Refining an antibody against a DUF433 protein

The target is a DUF433 domain-containing protein from Jiangella: MCVCHPWHTEGVNGFDRITIEPGKMGGQPCIRGHRLTVEHLLRLIGAGWSLEQVQEEFPFIEAADLQQAIAYASFSVREFHLPVKQSA

The starting antibody Fv, with its heavy (H:) and light (L:) chains each numbered sequentially, is: VH: EVQLVESGGGLVQPGGSLRLSCAASGYTFSKHTINWVRQAPGKGLEWVGWISARSGRTTYAADFKRRFTFSLDTSKSTAYLQMNSLRAEDTAVYYCAKLLMYEEESNVLLSVWGQGTLVTVSS VL: DIQLTQSPSSLSASVGDRVTITCSASQDGVYVVNWYQQKPGKAPKVLIYFINELGSGVPSRFSGSGSGTDFTLTISSLQPEDFATYYCQQLNSRPYTFGQGTKVEIK

Predicted starting complex, target first:
């Protein structure tokens, strides 16, 4: 078994770079109180943006933010599964 | 208030050159990007390219790579579009734009466009 | 490069109608799409970013949806001030291409 990653341990105990505020982005998880959701950050990465590209449009983003956003999403996948697109 | 203001448009003959300016205010220019978008009369929007004030990197849409050059003057918070070897089909309103903009003071995402500057290429 | 095709190219509708405009991408995996409204002689104004997020100050009758290749702008109850041309744009990869536009006319 590999050594436990720090974010697995932190993910169980909390995400200090992920904020949820009533009335901000529909209550969705955001990055450190900014109006950029975890979902939107991960959409950029999924589209093929590098961290540097993200930072050129959202200069407040740090590498640790992305690491926590990924860990947060990974934890969510364990608990909740969405349908995937079926082959046409 | 975040603002972008284009200037430098005008009438020019085919084969000529023109430099457009995009003066930015209300945000930290050196951390962000500027997109150039054009619109020929009665036509749709066309992405010309992009320059980062953060990295100095540029990307041009293929039709413009050889004739158009982006540059910056960070001391003036201004982006430039140098257009060379102009053709009649380059007649358009040219916009500079920040397509995704985090506005720190109000904590909102914006898309900010200038009002555009008209370039007319005609004999 | 990712091409975007809007449908329809133009439409006429009455005040109060539900209007739907579609934007189809030439490639799957498009996650970043903006929608703009442009009135004659004016710069474009963002309505929707990230497919479904309402822009600041944009009326709630506007909404966006879609995934993969197919994206939709909806106006739930068309108002007289909504006559304009609408554009989709993908920001997945450069060049950040636009759809060809959809002109909405009020009957």
């Amino acid at each position: 078994m590999c050594v436990c990653h720090p974010w697995h341990t932190e993910g169980v105990n909390g995400f200090d770079r992920i904020t949820i505020e009533p009335g901000k982005m529909g209550g969705q998880p955001c990055i450190r109180g900014h109006r950029l959701t975890v979902e939107h950050l991960l959409r950029l990465i999924g589209a093929g943006w590098s961290l540097e590209q993200v930072q050129e449009e959202f200069p407040f983003i740090e590498a640790a933010d992305l690491q926590q956003a990924i860990a947060y999403a990974s934890f969510s996948v364990r608990e909740f599964h969405l349908p995937v697109k079926q082959s046409a | 208030e975040v603002q972008l203001v284009e200037s430098g448009g005008g009438l020019v003959q085919p084969g000529g050159s023109l430099r457009l300016s995009c003066a930015a205010s209300g945000y930290t220019f050196s951390k962000h990007t500027i997109n150039w978008v054009r619109q020929a009369p009665g036509k749709g929007l066309e992405w010309v390219g992009w320059i980062s004030a953060r990295s100095g990197r540029t990307t041009y849409a293929a039709d413009f790579k050889r004739r158009f050059t982006f540059s910056l003057d960070t001391s003036k918070s201004t982006a430039y579009l140098q257009m060379n070897s102009l053709r009649a089909e380059d007649t358009a309103v040219y916009y500079c734009a920040k397509l995704l903009m985090y506005e720190e003071e109000s904590n909102v995402l914006l898309s900010v466009w200038g009002q555009g500057t008209l370039v007319t290429v005609s004999s | 490069d990712i091409q975007l095709t809007q449908s329809p190219s133009s439409l006429s509708a009455s005040v109060g109608d539900r209007v739907t405009i579609t934007c189809s991408a030439s490639q799957d995996g498009v996650y970043v799409v903006n929608w703009y409204q442009q009135k004659p002689g004016k710069a474009p104004k963002v309505l929707i970013y990230f497919i479904n997020e309402l822009g600041s100050g944009v009326p709630s009758r506007f909404s966006g949806s879609g995934s993969g290749t197919d994206f939709t702008l909806t106006i739930s109850s068309l108002q007289p001030e909504d006559f304009a041309t609408y554009y989709c744009q993908q920001l997945n990869s450069r060049p950040y291409t636009f759809g060809q536009g959809t002109k909405v006319e009020i009957k």

All structures and outcomes described here come from a model's predictions, and none has been measured.

Step 1 makes the replacements H:Thr33Ser, H:Met101Phe and L:Ile51Val, and computed binding goes up. In CDR-H1, serine keeps threonine's hydrogen bond to target Glu57 but, lacking the methyl group, gives up packing against Glu56 and Glu57. The other two positions have little or no contact before or after. Elsewhere some contacts form while others break, so the cause of the gain is unclear. This design becomes the running best.

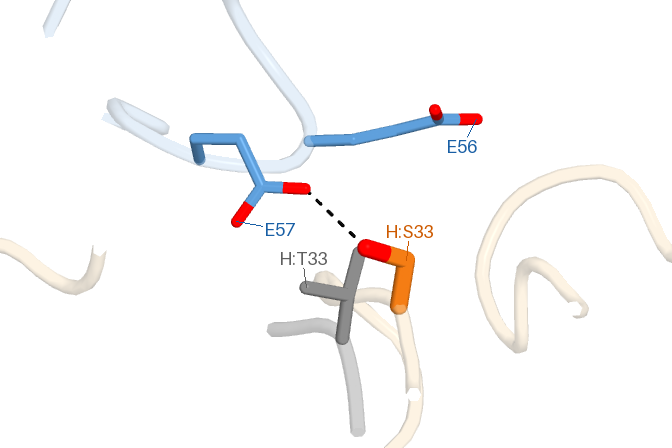
H:Thr33Ser beside target Glu56 and Glu57, with the old side chain gray, the new one orange and target residues blue. The close-ups each come from a single predicted structure, whose polar contacts are dashed; a bond that most other predictions lack is treated as absent in the text.

Step 2 tries H:Phe101Ile with L:Phe50Leu, and the predicted effect is negative. L:Phe50, in CDR-L2, lies against target His40, Arg43 and Leu44. Leucine packs against His40 alone, although its backbone bonds to Arg43, while H:Ile101 only grazes target Glu57. The smaller side chain at L:50 may cover this helical surface less well. Neither replacement is kept.

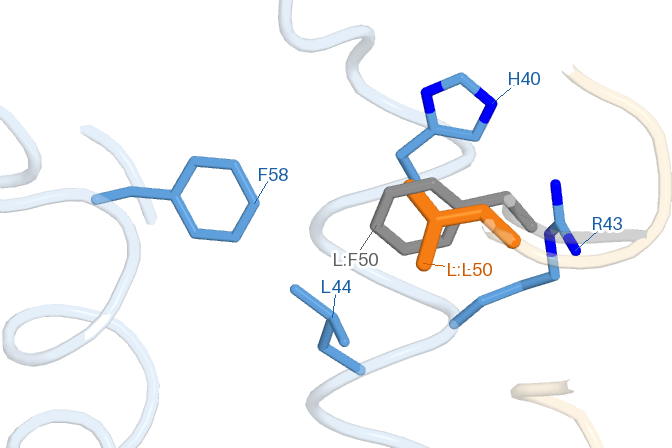
L:Phe50Leu with target His40, Arg43, Leu44 and Phe58.

In step 3, H:His32Phe and L:Phe50Gln give what is expected to be a weaker binder. H:Phe32 retains histidine's contact with target Pro59 and adds Glu57. L:Gln50 still reaches target His40 and Leu44 but loses Arg43. A polar amide may be a poor substitute for a broad ring here, though either replacement could be responsible. The running best stands.

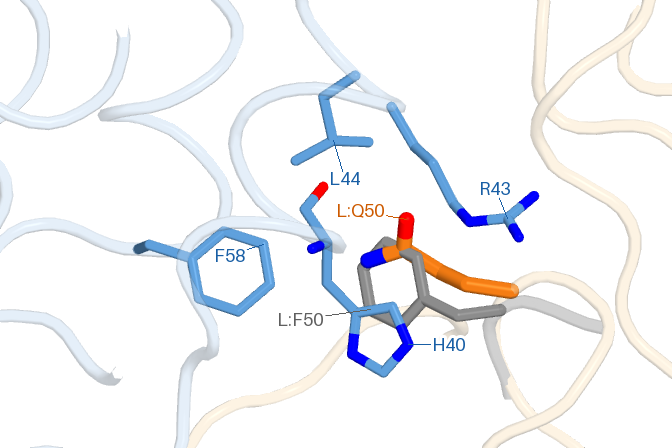
L:Phe50Gln with target His40, Arg43, Leu44 and Phe58.

Step 4 pairs H:Glu104Trp with L:Asn92Leu, and computed binding goes down sharply. Beforehand, H:Glu104 rests against target Phe60, while L:Asn92 touches target Ala47 and bonds through its backbone to Trp49. The model cannot place the variant reliably, so there are no new contacts to explain the drop. Both replacements are discarded.

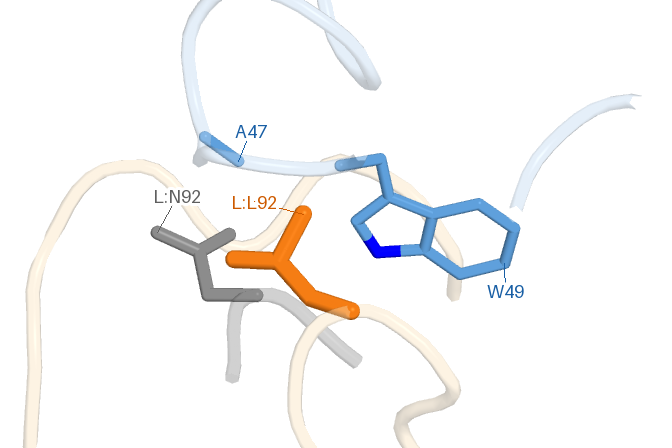
L:Asn92Leu with target Ala47 and Trp49.

Step 5 introduces H:Tyr102Trp and H:Asn107His in CDR-H3, a combination predicted to be damaging. Tryptophan preserves tyrosine's packing against target His34, Arg35, Phe58 and Phe60, but loses its hydrogen bonds to His34 and the Arg35 backbone. Histidine trades asparagine's bonds to the backbone of target Gly33 and Arg35 for a bond to His34. The bulkier side chains may fit this loop's backbone less well, and the running best is unchanged.

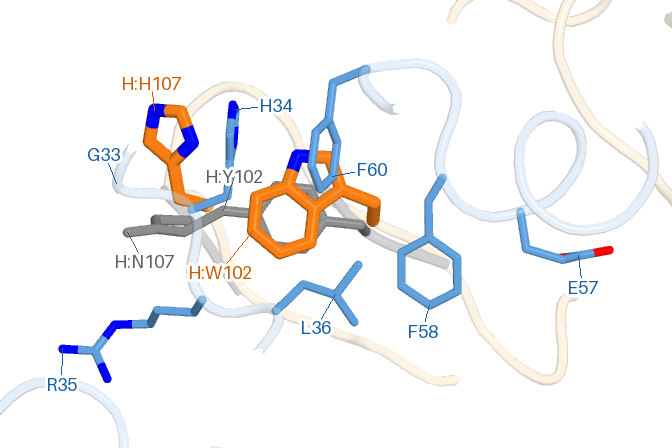
H:Tyr102Trp and H:Asn107His among target residues including Gly33, His34, Arg35, Phe58 and Phe60.

With H:Leu99Phe and H:Asn107Asp in step 6, the antibody is more likely to bind, by the model. Aspartate is about the size of asparagine but carries a negative charge. It keeps the bond to the target Arg35 backbone, loses the one to Gly33, and forms salt bridges with Lys24 and Arg35. H:Lys98 also regains a salt bridge to target Glu57 that disappears in step 1. Charge pairing is a plausible explanation, although H:Phe99, which like leucine makes no lasting contact, could help indirectly. Both replacements join the running best.

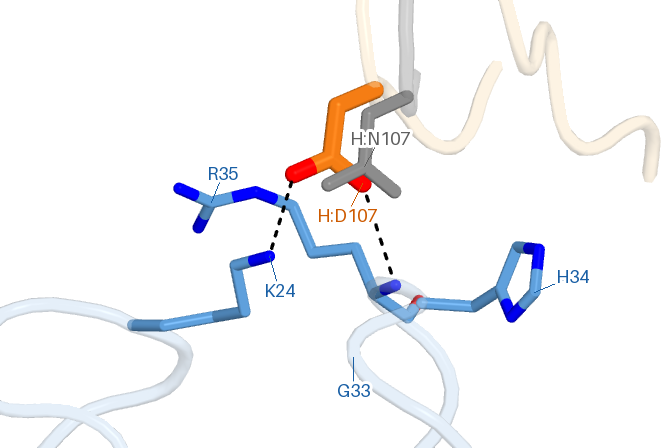
H:Asn107Asp with target Lys24, Gly33, His34 and Arg35.

Step 7 combines H:Asp107Ser, L:Tyr31Ile and L:Tyr96Leu, and computed binding goes down. Neutral serine touches target Arg35 but cannot form the salt bridges. L:Ile31 reproduces tyrosine's contacts with target Arg43, Gly46 and Ala47, whereas L:Leu96 loses a faint contact with target Trp49 and Gln53. The missing charge may contribute, but it is not tested alone. The step 6 design remains the running best.

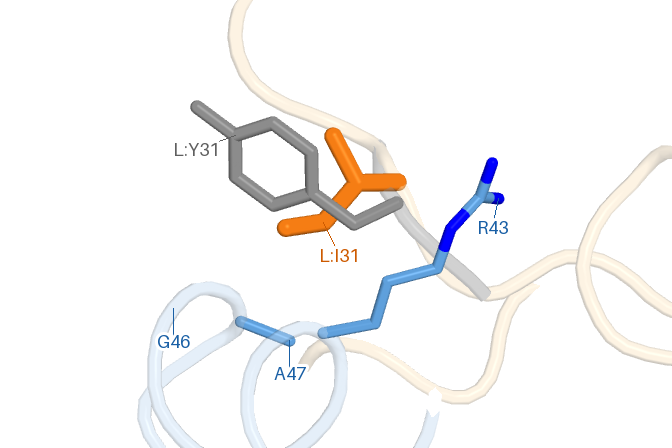
L:Tyr31Ile with target Arg43, Gly46 and Ala47.

For step 8, L:Val51Ile and L:Ser93Gly, the predicted effect is negative. Either side chain at L:51 merely brushes target Arg43, and neither residue at L:93 holds a contact. Hydrogen bonds rearrange elsewhere, including the loss of the bond from the L:Asn92 backbone to target Trp49, but the replaced residues offer no clear explanation. The pair is dropped.

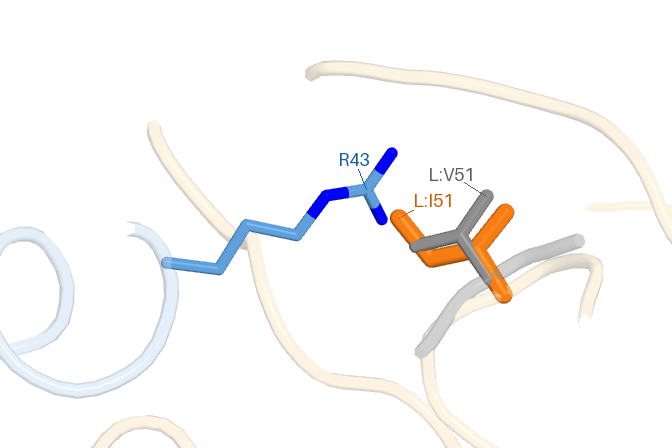
L:Val51Ile beside target Arg43.

Step 9 tests H:Glu103Asp with L:Ser93Gly, and the pair is predicted to be tolerated, leaving computed binding about level. Neither position engages the target steadily before or after, which fits the neutral result. The running best stays as it is.

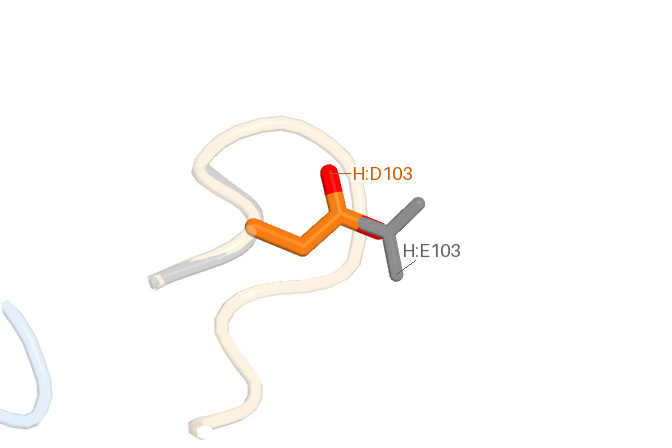
H:Glu103Asp, with no target residue near enough to be drawn.

Step 10 makes L:Ser93Gly and L:Pro95Asn in CDR-L3, which together are predicted to be advantageous. Where serine has no lasting contact, the L:Gly93 backbone now hydrogen-bonds to the backbone of target Ala47 and to Gln53. Position L:95 still makes no steady contact. Glycine forms no such bonds in steps 8 and 9, so removing the rigid proline may let the loop use glycine's flexibility to approach the target. This design becomes the running best.

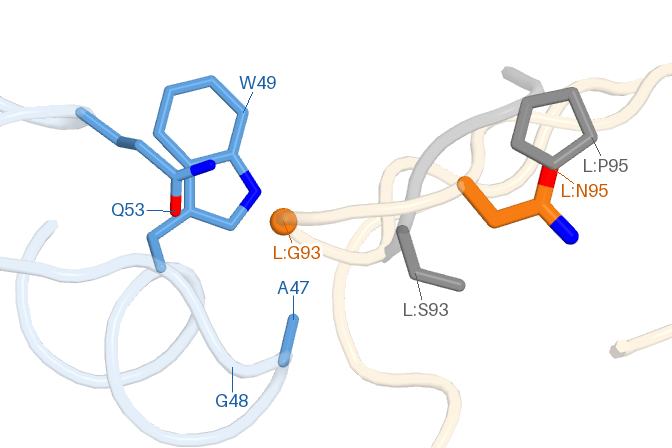
L:Ser93Gly and L:Pro95Asn with target Ala47, Gly48, Trp49 and Gln53.

In step 11, H:Thr58Pro, H:Glu103Asp and L:Val51Ile leave computed binding essentially unchanged. The heavy-chain positions have no stable target contact in either form, and L:51 still only grazes target Arg43. Isoleucine there is thus not always accompanied by the decline seen in step 8. None of the three is carried forward.

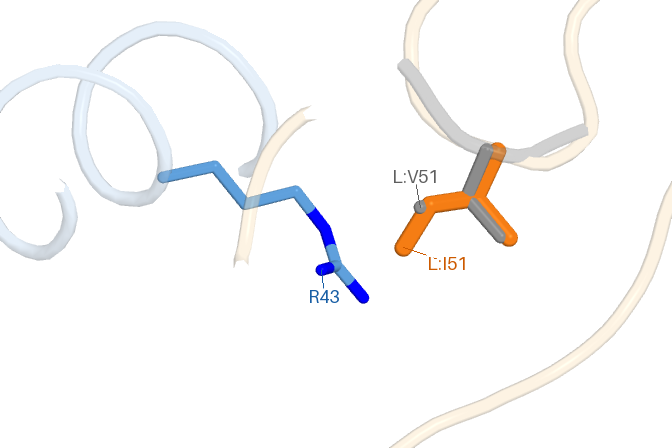
L:Val51Ile near target Arg43.

Step 12 brings together H:Glu103Asp and L:Tyr96Arg, and the result is expected to be a stronger binder. Position H:103 remains without a steady partner, and arginine exchanges tyrosine's packing against target Trp49 for a glancing contact with Trp49 and Gln53. These contacts do not explain the gain. Because H:Glu103Asp also appears in two neutral steps, arginine is the likelier contributor, though it is never tested alone. Both enter the running best.

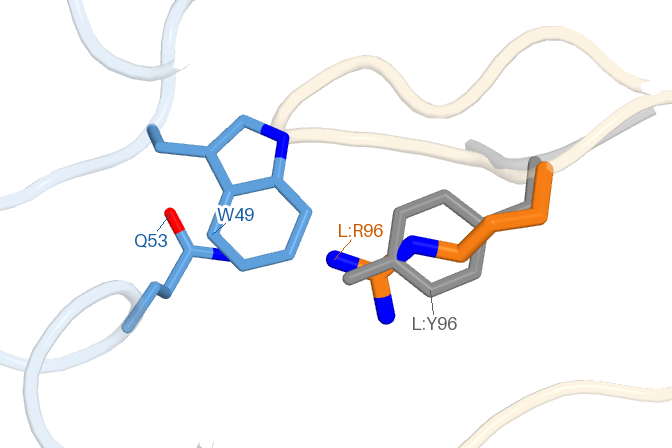
L:Tyr96Arg with target Trp49 and Gln53.

Step 13 applies H:Arg54Gly, H:Tyr102Gly and L:Leu91Asn, making the antibody far less likely to bind, by the model. Glycine at H:54 loses arginine's contacts with target Gln55 and Glu56. At H:102, tyrosine's hydrogen bonds and broad packing dwindle to a faint touch on target Phe60. L:Asn91 stays against target Trp49 but swaps a backbone bond there for a bond to Glu57. The whole antibody shifts on the target, plausibly because two large supporting side chains vanish at once. The variant is set aside.

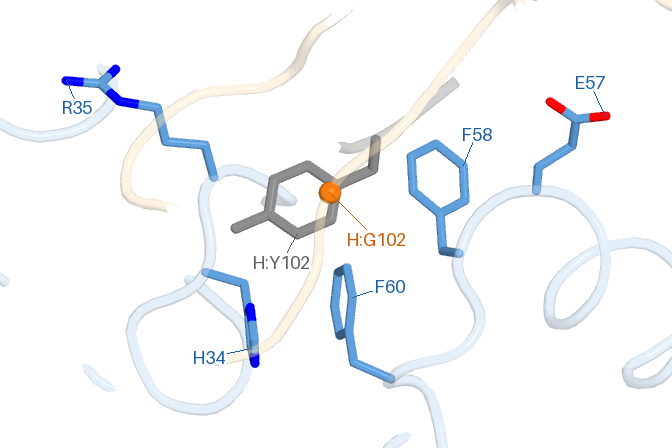
H:Tyr102Gly with target His34, Arg35, Glu57, Phe58 and Phe60.

Step 14 tries H:Arg54Thr, L:Phe50Tyr and L:Gly93Val, a set predicted to be damaging. Threonine keeps contact with target Glu56 but loses the longer arginine's hydrogen bond to Gln55. L:Tyr50 meets target His40 and Leu44 as phenylalanine does. Valine retains the backbone bond to target Ala47 and adds packing against Gly48 and Trp49, but loses the bond to Gln53. The lost hydrogen bonds may outweigh the added packing, and the running best holds.

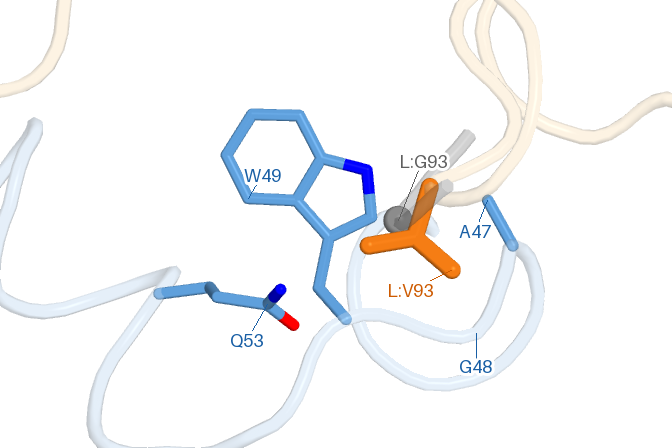
L:Gly93Val with target Ala47, Gly48, Trp49 and Gln53.

Step 15 makes H:Tyr102Phe and L:Glu53Asp, and the predicted effect is neutral. Phenylalanine still lies against target Arg35, Phe58 and Phe60, but loses the His34 contact and tyrosine's hydrogen bonds. L:Asp53 replaces packing against target Met25 and His40 with a hydrogen bond to His40. H:Asp107 also loses its salt bridges, so either they are dispensable or new contacts compensate. Neither replacement is kept.

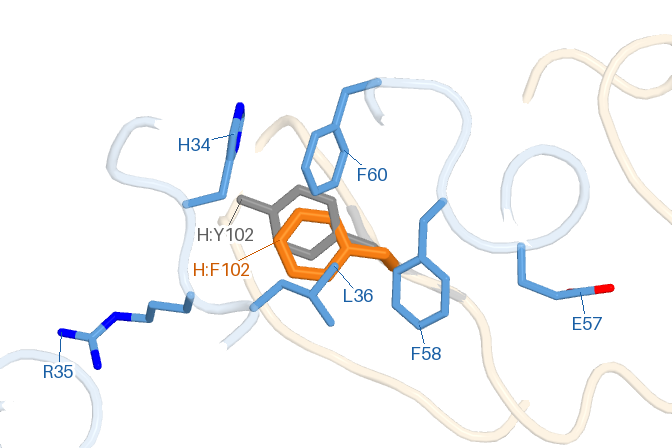
H:Tyr102Phe among target residues including His34, Arg35, Glu57, Phe58 and Phe60.

The best design overall comes from step 12 and is expected to be a much stronger binder than the start, with a confidently modelled interface. It carries H:Thr33Ser, H:Leu99Phe, H:Met101Phe, H:Glu103Asp, H:Asn107Asp, L:Ile51Val, L:Ser93Gly, L:Pro95Asn and L:Tyr96Arg.

Its sequence is: VH: EVQLVESGGGLVQPGGSLRLSCAASGYTFSKHSINWVRQAPGKGLEWVGWISARSGRTTYAADFKRRFTFSLDTSKSTAYLQMNSLRAEDTAVYYCAKFLFYDEESDVLLSVWGQGTLVTVSS VL: DIQLTQSPSSLSASVGDRVTITCSASQDGVYVVNWYQQKPGKAPKVLIYFVNELGSGVPSRFSGSGSGTDFTLTISSLQPEDFATYYCQQLNGRNRTFGQGTKVEIK

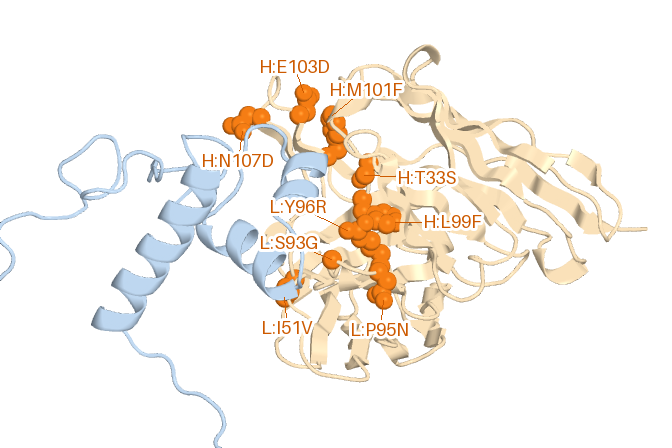
The final complex, with the target pale blue, the antibody pale orange and side chains that differ from the start as orange spheres.

Since every step changes several residues, the lessons for single positions are inferences. The predictions favor a tyrosine or phenylalanine ring at H:102 against target Arg35, Phe58 and Phe60, and phenylalanine at L:50 against target His40 and Leu44. They also favor polar partners for the target's Gln55 to Glu57 stretch, supplied by H:Ser33, H:Ser52, H:Arg54 and H:Lys98, and aspartate at H:107 near target Lys24 and Arg35. In CDR-L3, they prefer L:Gly93 together with L:Asn95, which lets the backbone reach target Ala47 and Gln53, and, for unclear reasons, L:Arg96. The combinations they disfavor include those that shorten H:Arg54, put glycine or tryptophan at H:102, place histidine or serine at H:107, remove the ring at L:50, or pair H:Trp104 with L:Leu92.